User: Which surface of the target does this antibody Fv cover? The target is UPF0102 protein A3A96_03285 from the Parcubacteria group, possibly just one domain of it.

Target sequence: MTDKKTKWLKIRIFEKTQLLTKFMAKHNETGTIGENIATNFLIKKGFNVICRNYNRKWGELDIVAQKDKVLHFIEVKTVSRSSYGGRFEQEVNNYRPEDNMHPWKIKRLQRVIQTYLLETYKQQETDWQFDLACVFLDQEKRIAKIRFMENIIL

Starting heavy and light chains: VH: QVQLKESGPGLVAPSQSLSITCTVSGFSLTSHHMHWVRQPPGKGLEWLGMMLGNGLTSYNSALKSRLSISKDNSKSQVFLKMNSLQTDDTAMYYCASEGINYPDSMDYWGQGTSVTVSS VL: DIVMTQSPSSLAMSVGQKVTMNCKSSQSDRGFRGSSLLVAWYQQKPGQSPKLLIYFVSNRASGVPDRFIGSGSGTDFTLTISSVEAEDLADYFCQQDYLLRSTFGGGTKVEIK

Modelled complex:
Amino acid sequence: MTDKKTKWLKIRIFEKTQLLTKFMAKHNETGTIGENIATNFLIKKGFNVICRNYNRKWGELDIVAQKDKVLHFIEVKTVSRSSYGGRFEQEVNNYRPEDNMHPWKIKRLQRVIQTYLLETYKQQETDWQFDLACVFLDQEKRIAKIRFMENIIL
Amino acid sequence: QVQLKESGPGLVAPSQSLSITCTVSGFSLTSHHMHWVRQPPGKGLEWLGMMLGNGLTSYNSALKSRLSISKDNSKSQVFLKMNSLQTDDTAMYYCASEGINYPDSMDYWGQGTSVTVSS
Amino acid sequence: DIVMTQSPSSLAMSVGQKVTMNCKSSQSDRGFRGSSLLVAWYQQKPGQSPKLLIYFVSNRASGVPDRFIGSGSGTDFTLTISSVEAEDLADYFCQQDYLLRSTFGGGTKVEIK
């Protein structure tokens, strides 16, 4: 397996009173916050985000974006540690996001990526790659860190 | 329960076209992928192509110019068309299903239909 | 496309013996964490359609006896029958699928003495 550059950004989550209440009260919003953070990271890095949450009966794509004429399929994994109060930086460094890429999921991604390519570009040859964006949330300190692993071979 | 059954012409003359129908029951063609596989007498399995649940297709690269897969969701039927048949296209032709829970595995197969290409 | 090469092409064994057959892919590791190929194995008894035995390298399909054991990684994959039975007389095929392109191995014929 070819390792890719890991890009680490410290992102402060700016919140209003309304956002703070939702963030603290609802566990199911963690994934949505993580995906929003990943989207903003991609925009700041010069990506054109084409769509989010492309869904078919056999799989889904979190973010589809383009940069320098290359199509990027980005899977977003969000990890929250607000319940521990431990050392955030050490847990982020020890976390292995690739352990959440089960072989079954890889095959579903292959199927749905080809679905998107055929639907959108038909038979036109298209330069594309798969990326993993791991978003780590410390909800108590209201900060986020992202590991962006580019060009993972499926 | 899942069932697949192929129906084809049996005997086809060289240079003619082959049309085979696979009729399925027990699942929806919009949620499953379908494969076509053939087996010449006494030989191994050769993958011909597949159709995704949304109707998109992928074909064996060596045979792509001669193959067409289509379906009719309302009739639960998948169709294989192969053009310009030659005697080495003589084979048993199978359809097989790929469920969404176990991608890349052909978990149900039809009985197969025998096709002989002969003058 | 990925070529799957099976060996041996045929073998004959007595009931109770261990049967081992191999499948080798033409391409090395193409996936995340080095497990790009999720090889399946099929059994085809004389006069019958193929039947799925093993999926994702090592998982037995429903109803498949414990004596069928799949293993492997990288480019090398193995199907083992730990103690062969008379009913295991069949052709065995490995298969992989990558990005909507599927290929089968050439097969291994198992005969029972």

Advisor: It covers a helical stretch from K107 to E119, a loop bearing K57 and W58, and the C-terminal tail. Numbering runs sequentially along each chain, without an antibody scheme. Every structure and effect on binding here comes from computation, not experiment.

User: Take that Fv as the parent. Rate heavy-chain L56Q with light-chain G31L as positive, negative or null for affinity.

Advisor: Strongly negative, by prediction. The CDR-H2 leucine lies against target T115, L118 and E119, while the CDR-L1 glycine grazes the tail. The mutant cannot be placed reliably. Polar glutamine may suit that patch poorly, but either mutation could be responsible.

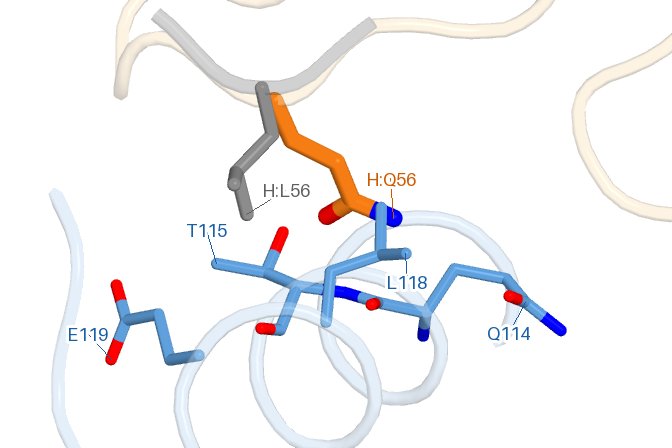
Heavy-chain L56Q overlaid on the parent's pose near target T115, L118 and E119, with the old side chain gray, the new orange and target residues blue. Here and below, any dashes link polar atoms that lie close in one sampled model; the discussion ignores those that don't recur across predictions.

User: If the parent acquires light-chain G31F alone, which way does binding move?

Advisor: Probably nowhere. The new ring reaches target Q110 and W128, but the pose shifts and light-chain F32 loses its backbone hydrogen bond to target I153. Gains and losses seem to cancel, so the parent stays.

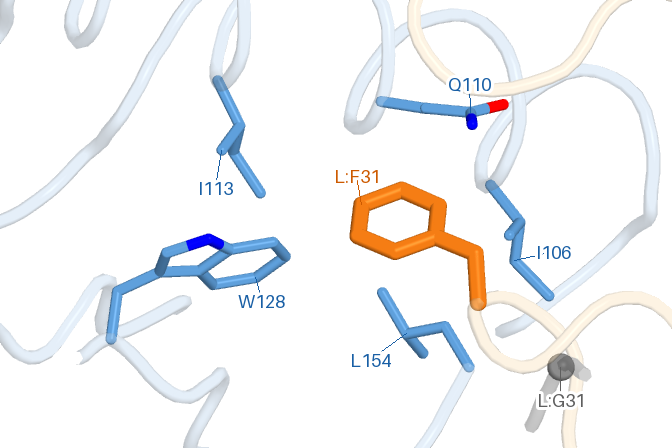
Light-chain G31F near target Q110 and W128, with the parent overlaid on the new pose.

User: True or false: light-chain F32I weakens binding.

Advisor: False; predicted binding hardly shifts. The phenylalanine touches target E98, M101, I106 and I152, whereas isoleucine, in a shifted pose, meets only N151. Light-chain L100 gains target L118, perhaps compensating. The ring looks dispensable, though the mutation is not kept.

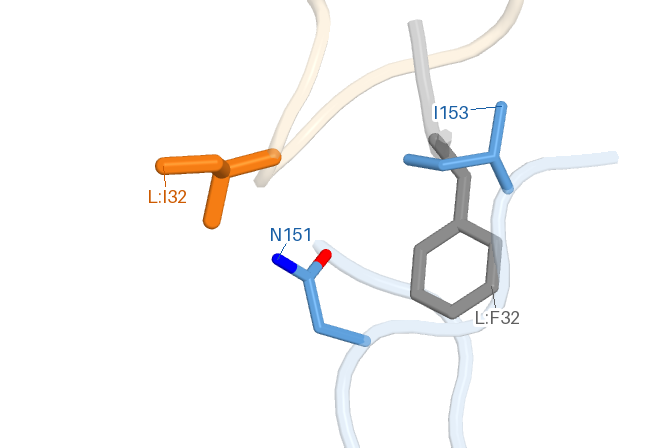
Light-chain F32I near target N151 and I153, with the parent overlaid on the new pose.

User: How does heavy-chain L52T rate?

Advisor: Null, most likely. This CDR-H2 position trades target T115 for W58 as the pose adjusts, and light-chain R33 picks up target W128 and Q129 while other contacts lapse. A smaller side chain seems tolerated, without earning a place in the parent.

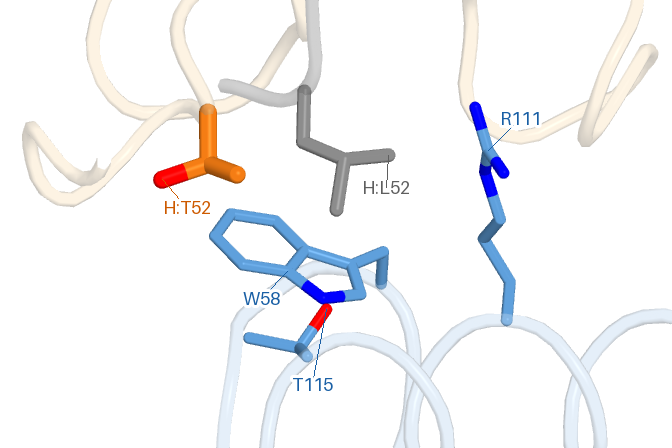
Heavy-chain L52T beside target W58, R111 and T115.

User: Suppose the parent gains light-chain R30W and G31Q. Where does binding go?

Advisor: Downward, most likely. Both original residues only brush target I153 and L154, and the mutant has no dependable pose. Those faint contacts don't explain the drop, and neither mutation can be singled out.

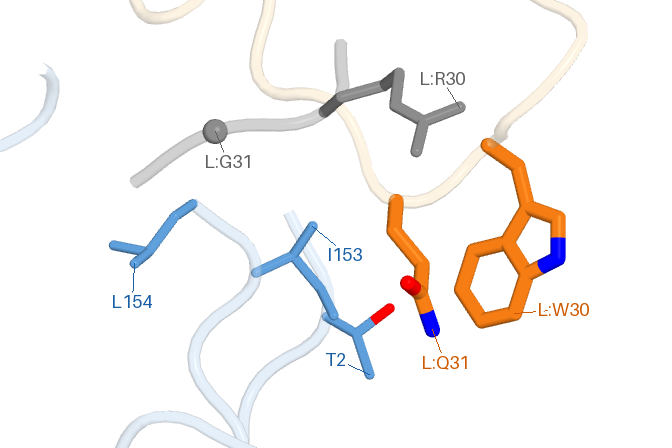
Light-chain R30W and G31Q overlaid on the parent's pose near target I153 and L154.

User: True or false: heavy-chain H33S with light-chain L38G weakens binding.

Advisor: True, and by a large predicted margin. The CDR-H1 histidine rests against target W58, and the CDR-L1 leucine against target P103 and K107. No convincing complex emerges. Shrinking both plausibly removes support at two separate places.

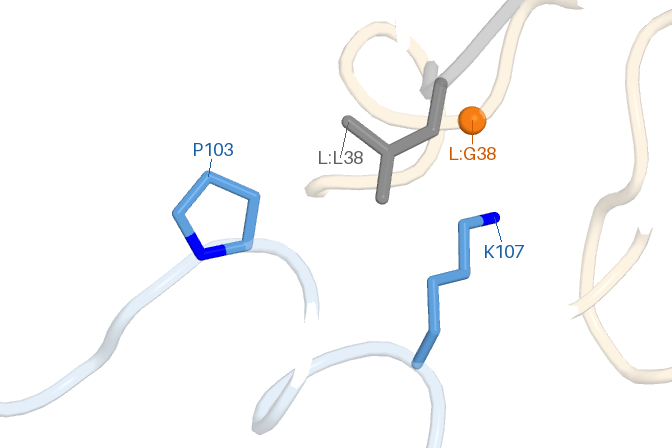
Light-chain L38G overlaid on the parent's pose near target P103 and K107.

User: What rating does heavy-chain Y102K with light-chain L99S get?

Advisor: Positive, most likely, and this design becomes the parent. The CDR-H3 tyrosine only skims target W104, and lysine finds no lasting partner. In CDR-L3, leucine contacts target Q110 and Q114, while serine just grazes Q114. Contacts thin out, so they don't explain the gain.

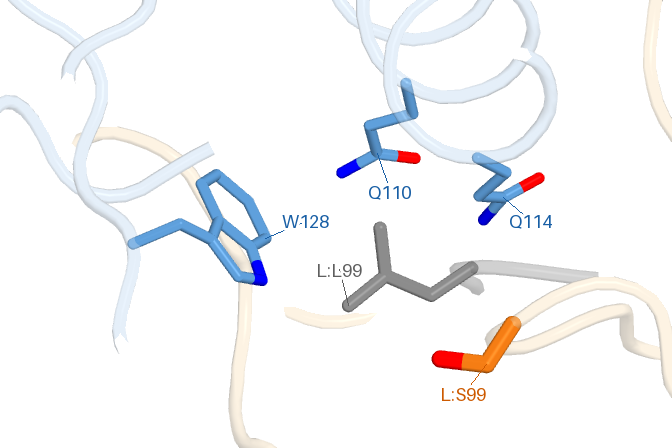
Light-chain L99S near target Q110, Q114 and W128.

User: If this parent acquires heavy-chain L52W and T57M, which way does binding move?

Advisor: Sharply downward, in the prediction. The leucine sits against target T115 and the threonine is at the fringe of L118; the mutant's placement is uncertain. Since threonine is tolerated at heavy-chain 52, tryptophan may simply be too bulky, though the methionine could contribute.

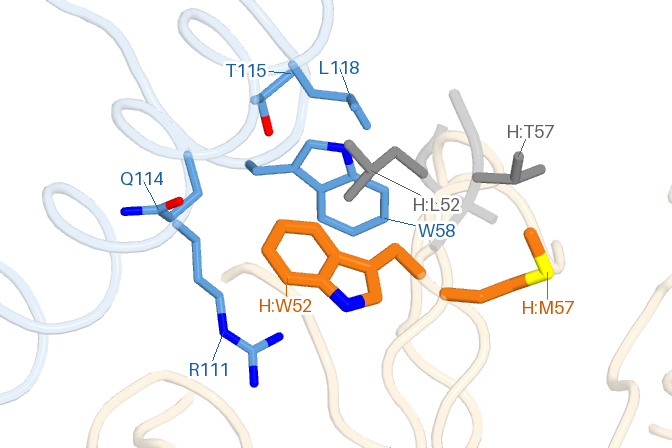
Heavy-chain L52W and T57M near target W58, T115 and L118.

User: True or false: light-chain L38E with L100G weakens binding.

Advisor: True; it is expected to be much weaker, with no reliable pose. Light-chain L38 leans on target K107, and L100 in CDR-L3 spans target R111, Q114 and L118. Glutamate could in principle pair with the lysine, but that apparently cannot offset losing two nonpolar side chains from the helix face.

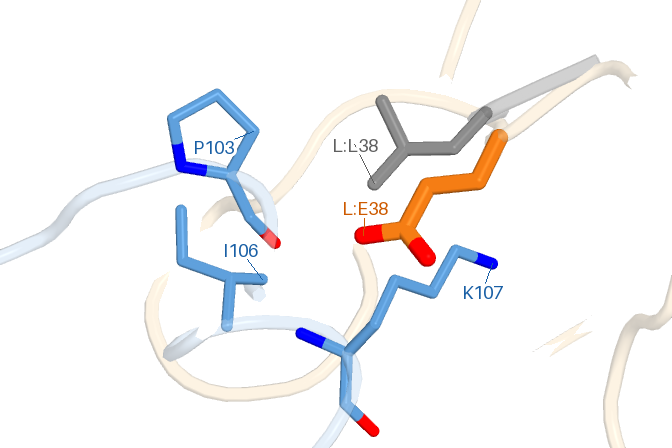
Light-chain L38E overlaid on the parent's pose near target P103, I106 and K107.

User: Rate heavy-chain D104F.

Advisor: Positive, by prediction, and it is carried forward. The CDR-H3 aspartate forms salt bridges with target K107 and R111; phenylalanine instead lies against K107, Q110 and R111. Lysine and arginine have long carbon stems and cationic tips, both of which can suit an aromatic ring. The pose also shifts, letting light-chain R33 and S35 hydrogen-bond to the target backbone at W128 and L154, respectively.

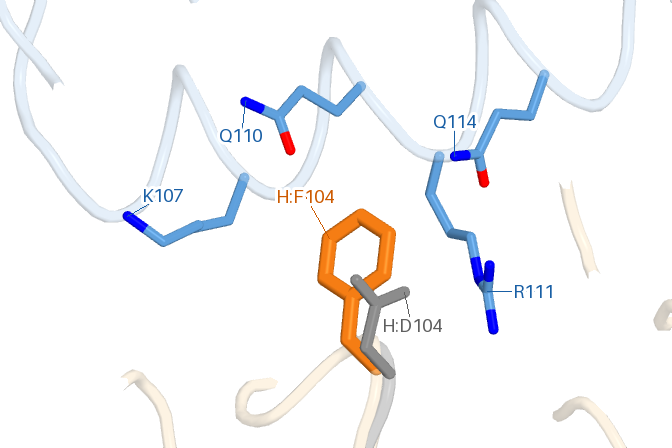
Heavy-chain D104F among target K107, Q110 and R111, with the previous parent overlaid on the new pose.

User: Add heavy-chain L56A and F104L to that parent. Where does binding go?

Advisor: Far downward, most likely, with no trustworthy pose. Alanine shortens the side chain touching target L118 and E119, and leucine replaces the ring against K107, Q110 and R111. Both replacements of heavy-chain L56 accompany large drops, which suggests it matters, though neither is isolated.

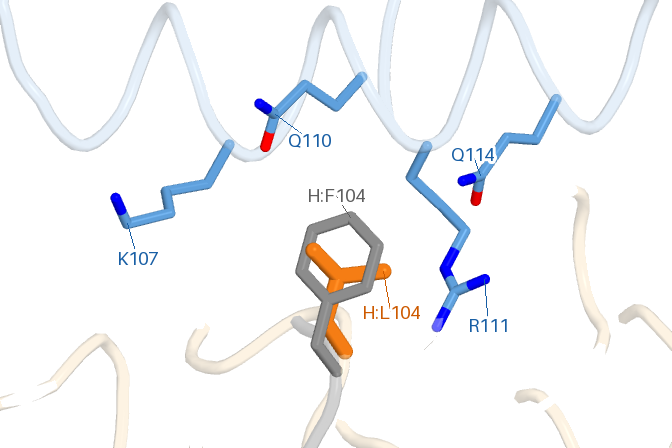
Heavy-chain F104L near target K107, Q110 and R111.

User: True or false: heavy-chain E98V weakens binding.

Advisor: True; predicted binding falls steeply, and the complex is no longer well defined. This CDR-H3 glutamate forms a salt bridge with target R111, which valine cannot do. As a single mutation, it is good evidence that the charge pair anchors the interface.

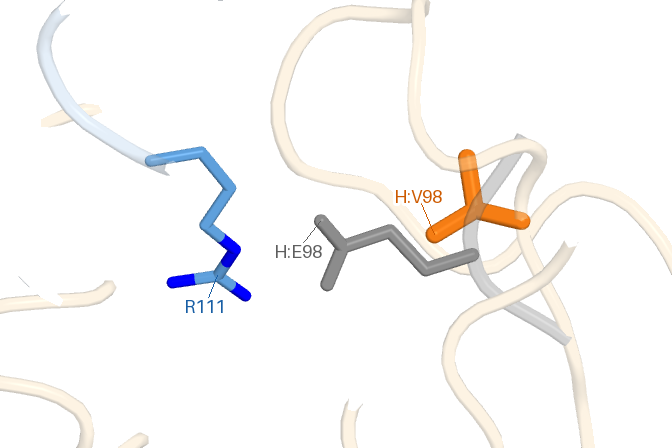
Heavy-chain E98V overlaid on the parent's pose near target R111.

User: How would you rate heavy-chain E98Y with light-chain F56D?

Advisor: Negative, most likely. The salt bridge to target R111 goes, as does the CDR-L2 ring's contact with target K107. The antibody adopts a different pose, with tyrosine skimming target S82 and aspartate pairing with R87. That again fits a need for the glutamate, although two residues change.

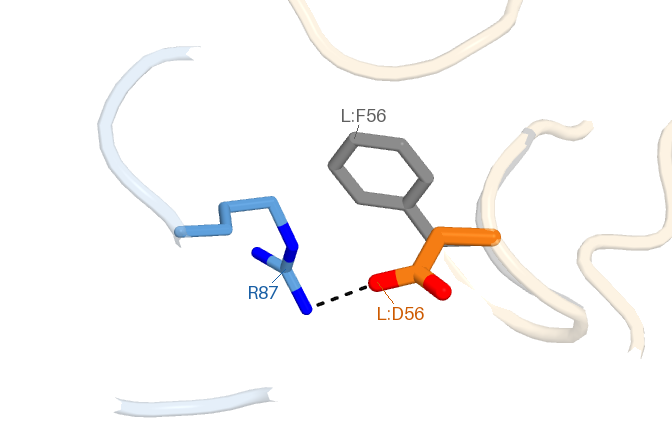
Light-chain F56D near target R87, with the parent overlaid on the new pose.

User: If the parent acquires heavy-chain S31D and light-chain G34L, which way does binding move?

Advisor: Upward, in the prediction, making this the new parent. In CDR-H1, serine's simple contact with target K57 becomes a salt bridge. In CDR-L1, a glycine that only brushes target I153 becomes a leucine nestled against Q110 and L154. Heavy-chain S58, Y59 and I100 also gain contacts. Both mutations make chemical sense, but their shares are unknown.

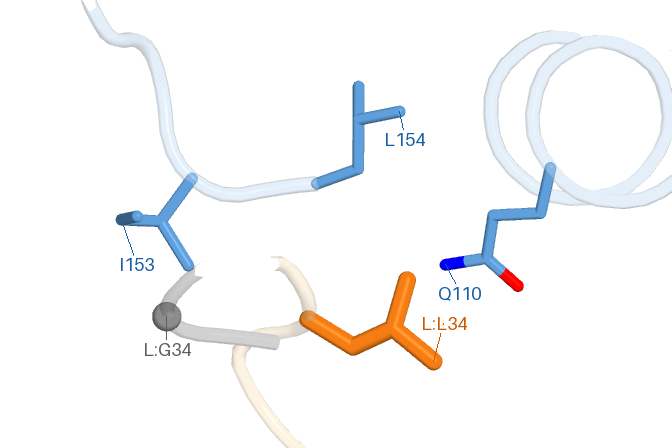
Light-chain G34L near target Q110, I153 and L154, with the previous parent overlaid on the new pose.

User: True or false: heavy-chain T57Y weakens binding.

Advisor: False; modelled binding stays about level, and the parent is unchanged. Threonine and tyrosine both make only glancing contact with target L118, so the ring probably has little to engage.

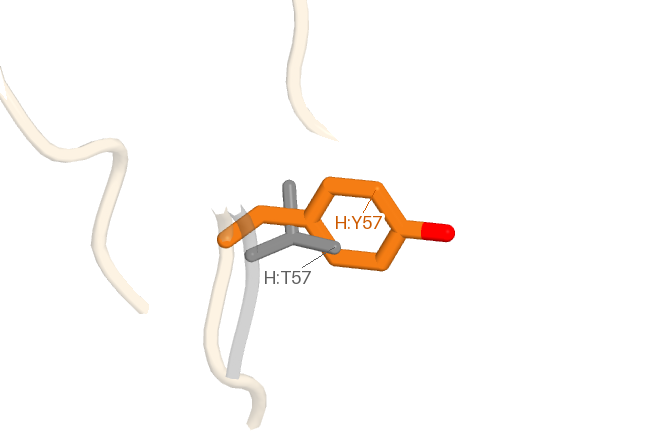
Heavy-chain T57Y, with no target residue close enough to be drawn.

User: Rate heavy-chain S58E with light-chain L34K.

Advisor: Strongly negative, by prediction. Glutamate keeps serine's contact with target L118, but lysine gives up leucine's fit against Q110 and L154, merely grazing W128 and the tail. Heavy-chain T30 and D31 also lose their hydrogen bond and salt bridge to target K57. Each mutation puts a charge beside a target leucine, which may be costly.

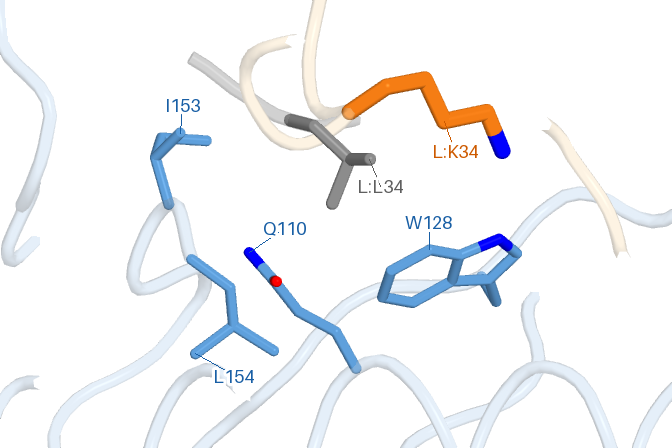
Light-chain L34K near target Q110, W128, I153 and L154.

User: Suppose the parent gains light-chain S35Y and F56E. Where does binding go?

Advisor: It probably stays flat. Serine hydrogen-bonds to the backbone of target L154; tyrosine instead lies against Q110, Q114 and L154, while light-chain L34 picks up a backbone bond to that last residue. Glutamate keeps phenylalanine's contact with target K107 and adds a salt bridge. The exchanges seem to balance, and neither is kept.

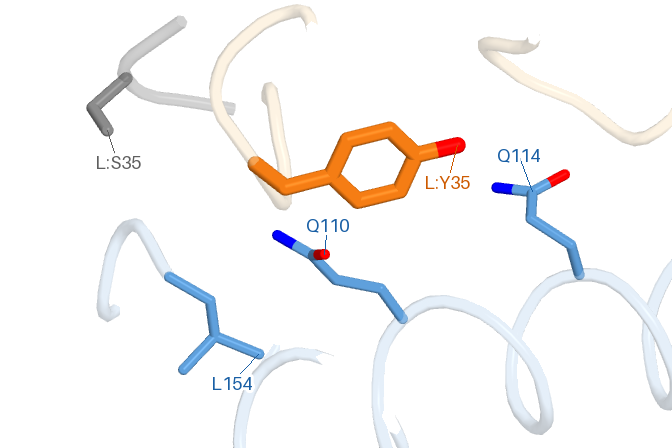
Light-chain S35Y near target Q110, Q114 and L154, with the parent overlaid on the new pose.

User: Which design is best overall?

Advisor: The one carrying heavy-chain S31D, Y102K and D104F with light-chain G34L and L99S. It is predicted to bind far better than the start, with a confidently modelled interface.

Its sequences: VH: QVQLKESGPGLVAPSQSLSITCTVSGFSLTDHHMHWVRQPPGKGLEWLGMMLGNGLTSYNSALKSRLSISKDNSKSQVFLKMNSLQTDDTAMYYCASEGINKPFSMDYWGQGTSVTVSS VL: DIVMTQSPSSLAMSVGQKVTMNCKSSQSDRGFRLSSLLVAWYQQKPGQSPKLLIYFVSNRASGVPDRFIGSGSGTDFTLTISSVEAEDLADYFCQQDYSLRSTFGGGTKVEIK

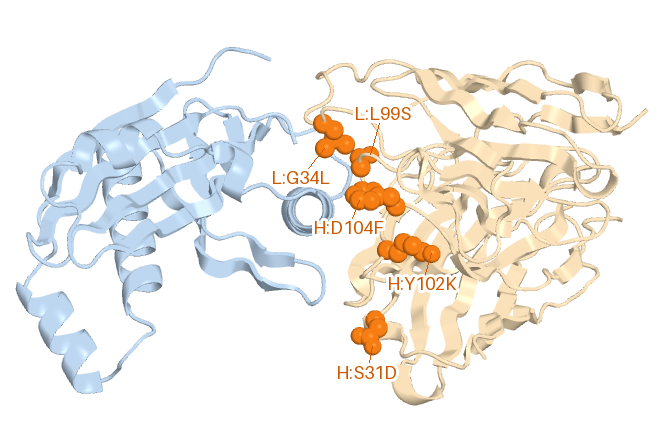
The whole final complex, with the target pale blue, the binder pale orange and side chains that differ from the start as orange spheres.

User: What does this target want from a binder?

Advisor: The predictions favor both charge pairing and an aromatic ring around target R111. Heavy-chain E98 and light-chain D97 supply the salt bridges, while heavy-chain F104 covers target K107, Q110 and R111. Those two heavy-chain positions have the clearest support, from single mutations.

With less certainty, since the evidence comes from paired mutations, they favor an acid at heavy-chain 31 for target K57, histidine at heavy-chain 33 against target W58, and leucine at light-chain 34 beside target L154. They likewise favor keeping leucines along the helix at heavy-chain 56 and light-chain 38 and 100.

Above all, they disfavor removing the acid at heavy-chain 98. Shrinking those leucines or making them polar, placing tryptophan at heavy-chain 52, and putting charges at heavy-chain 58 and light-chain 34 also look risky.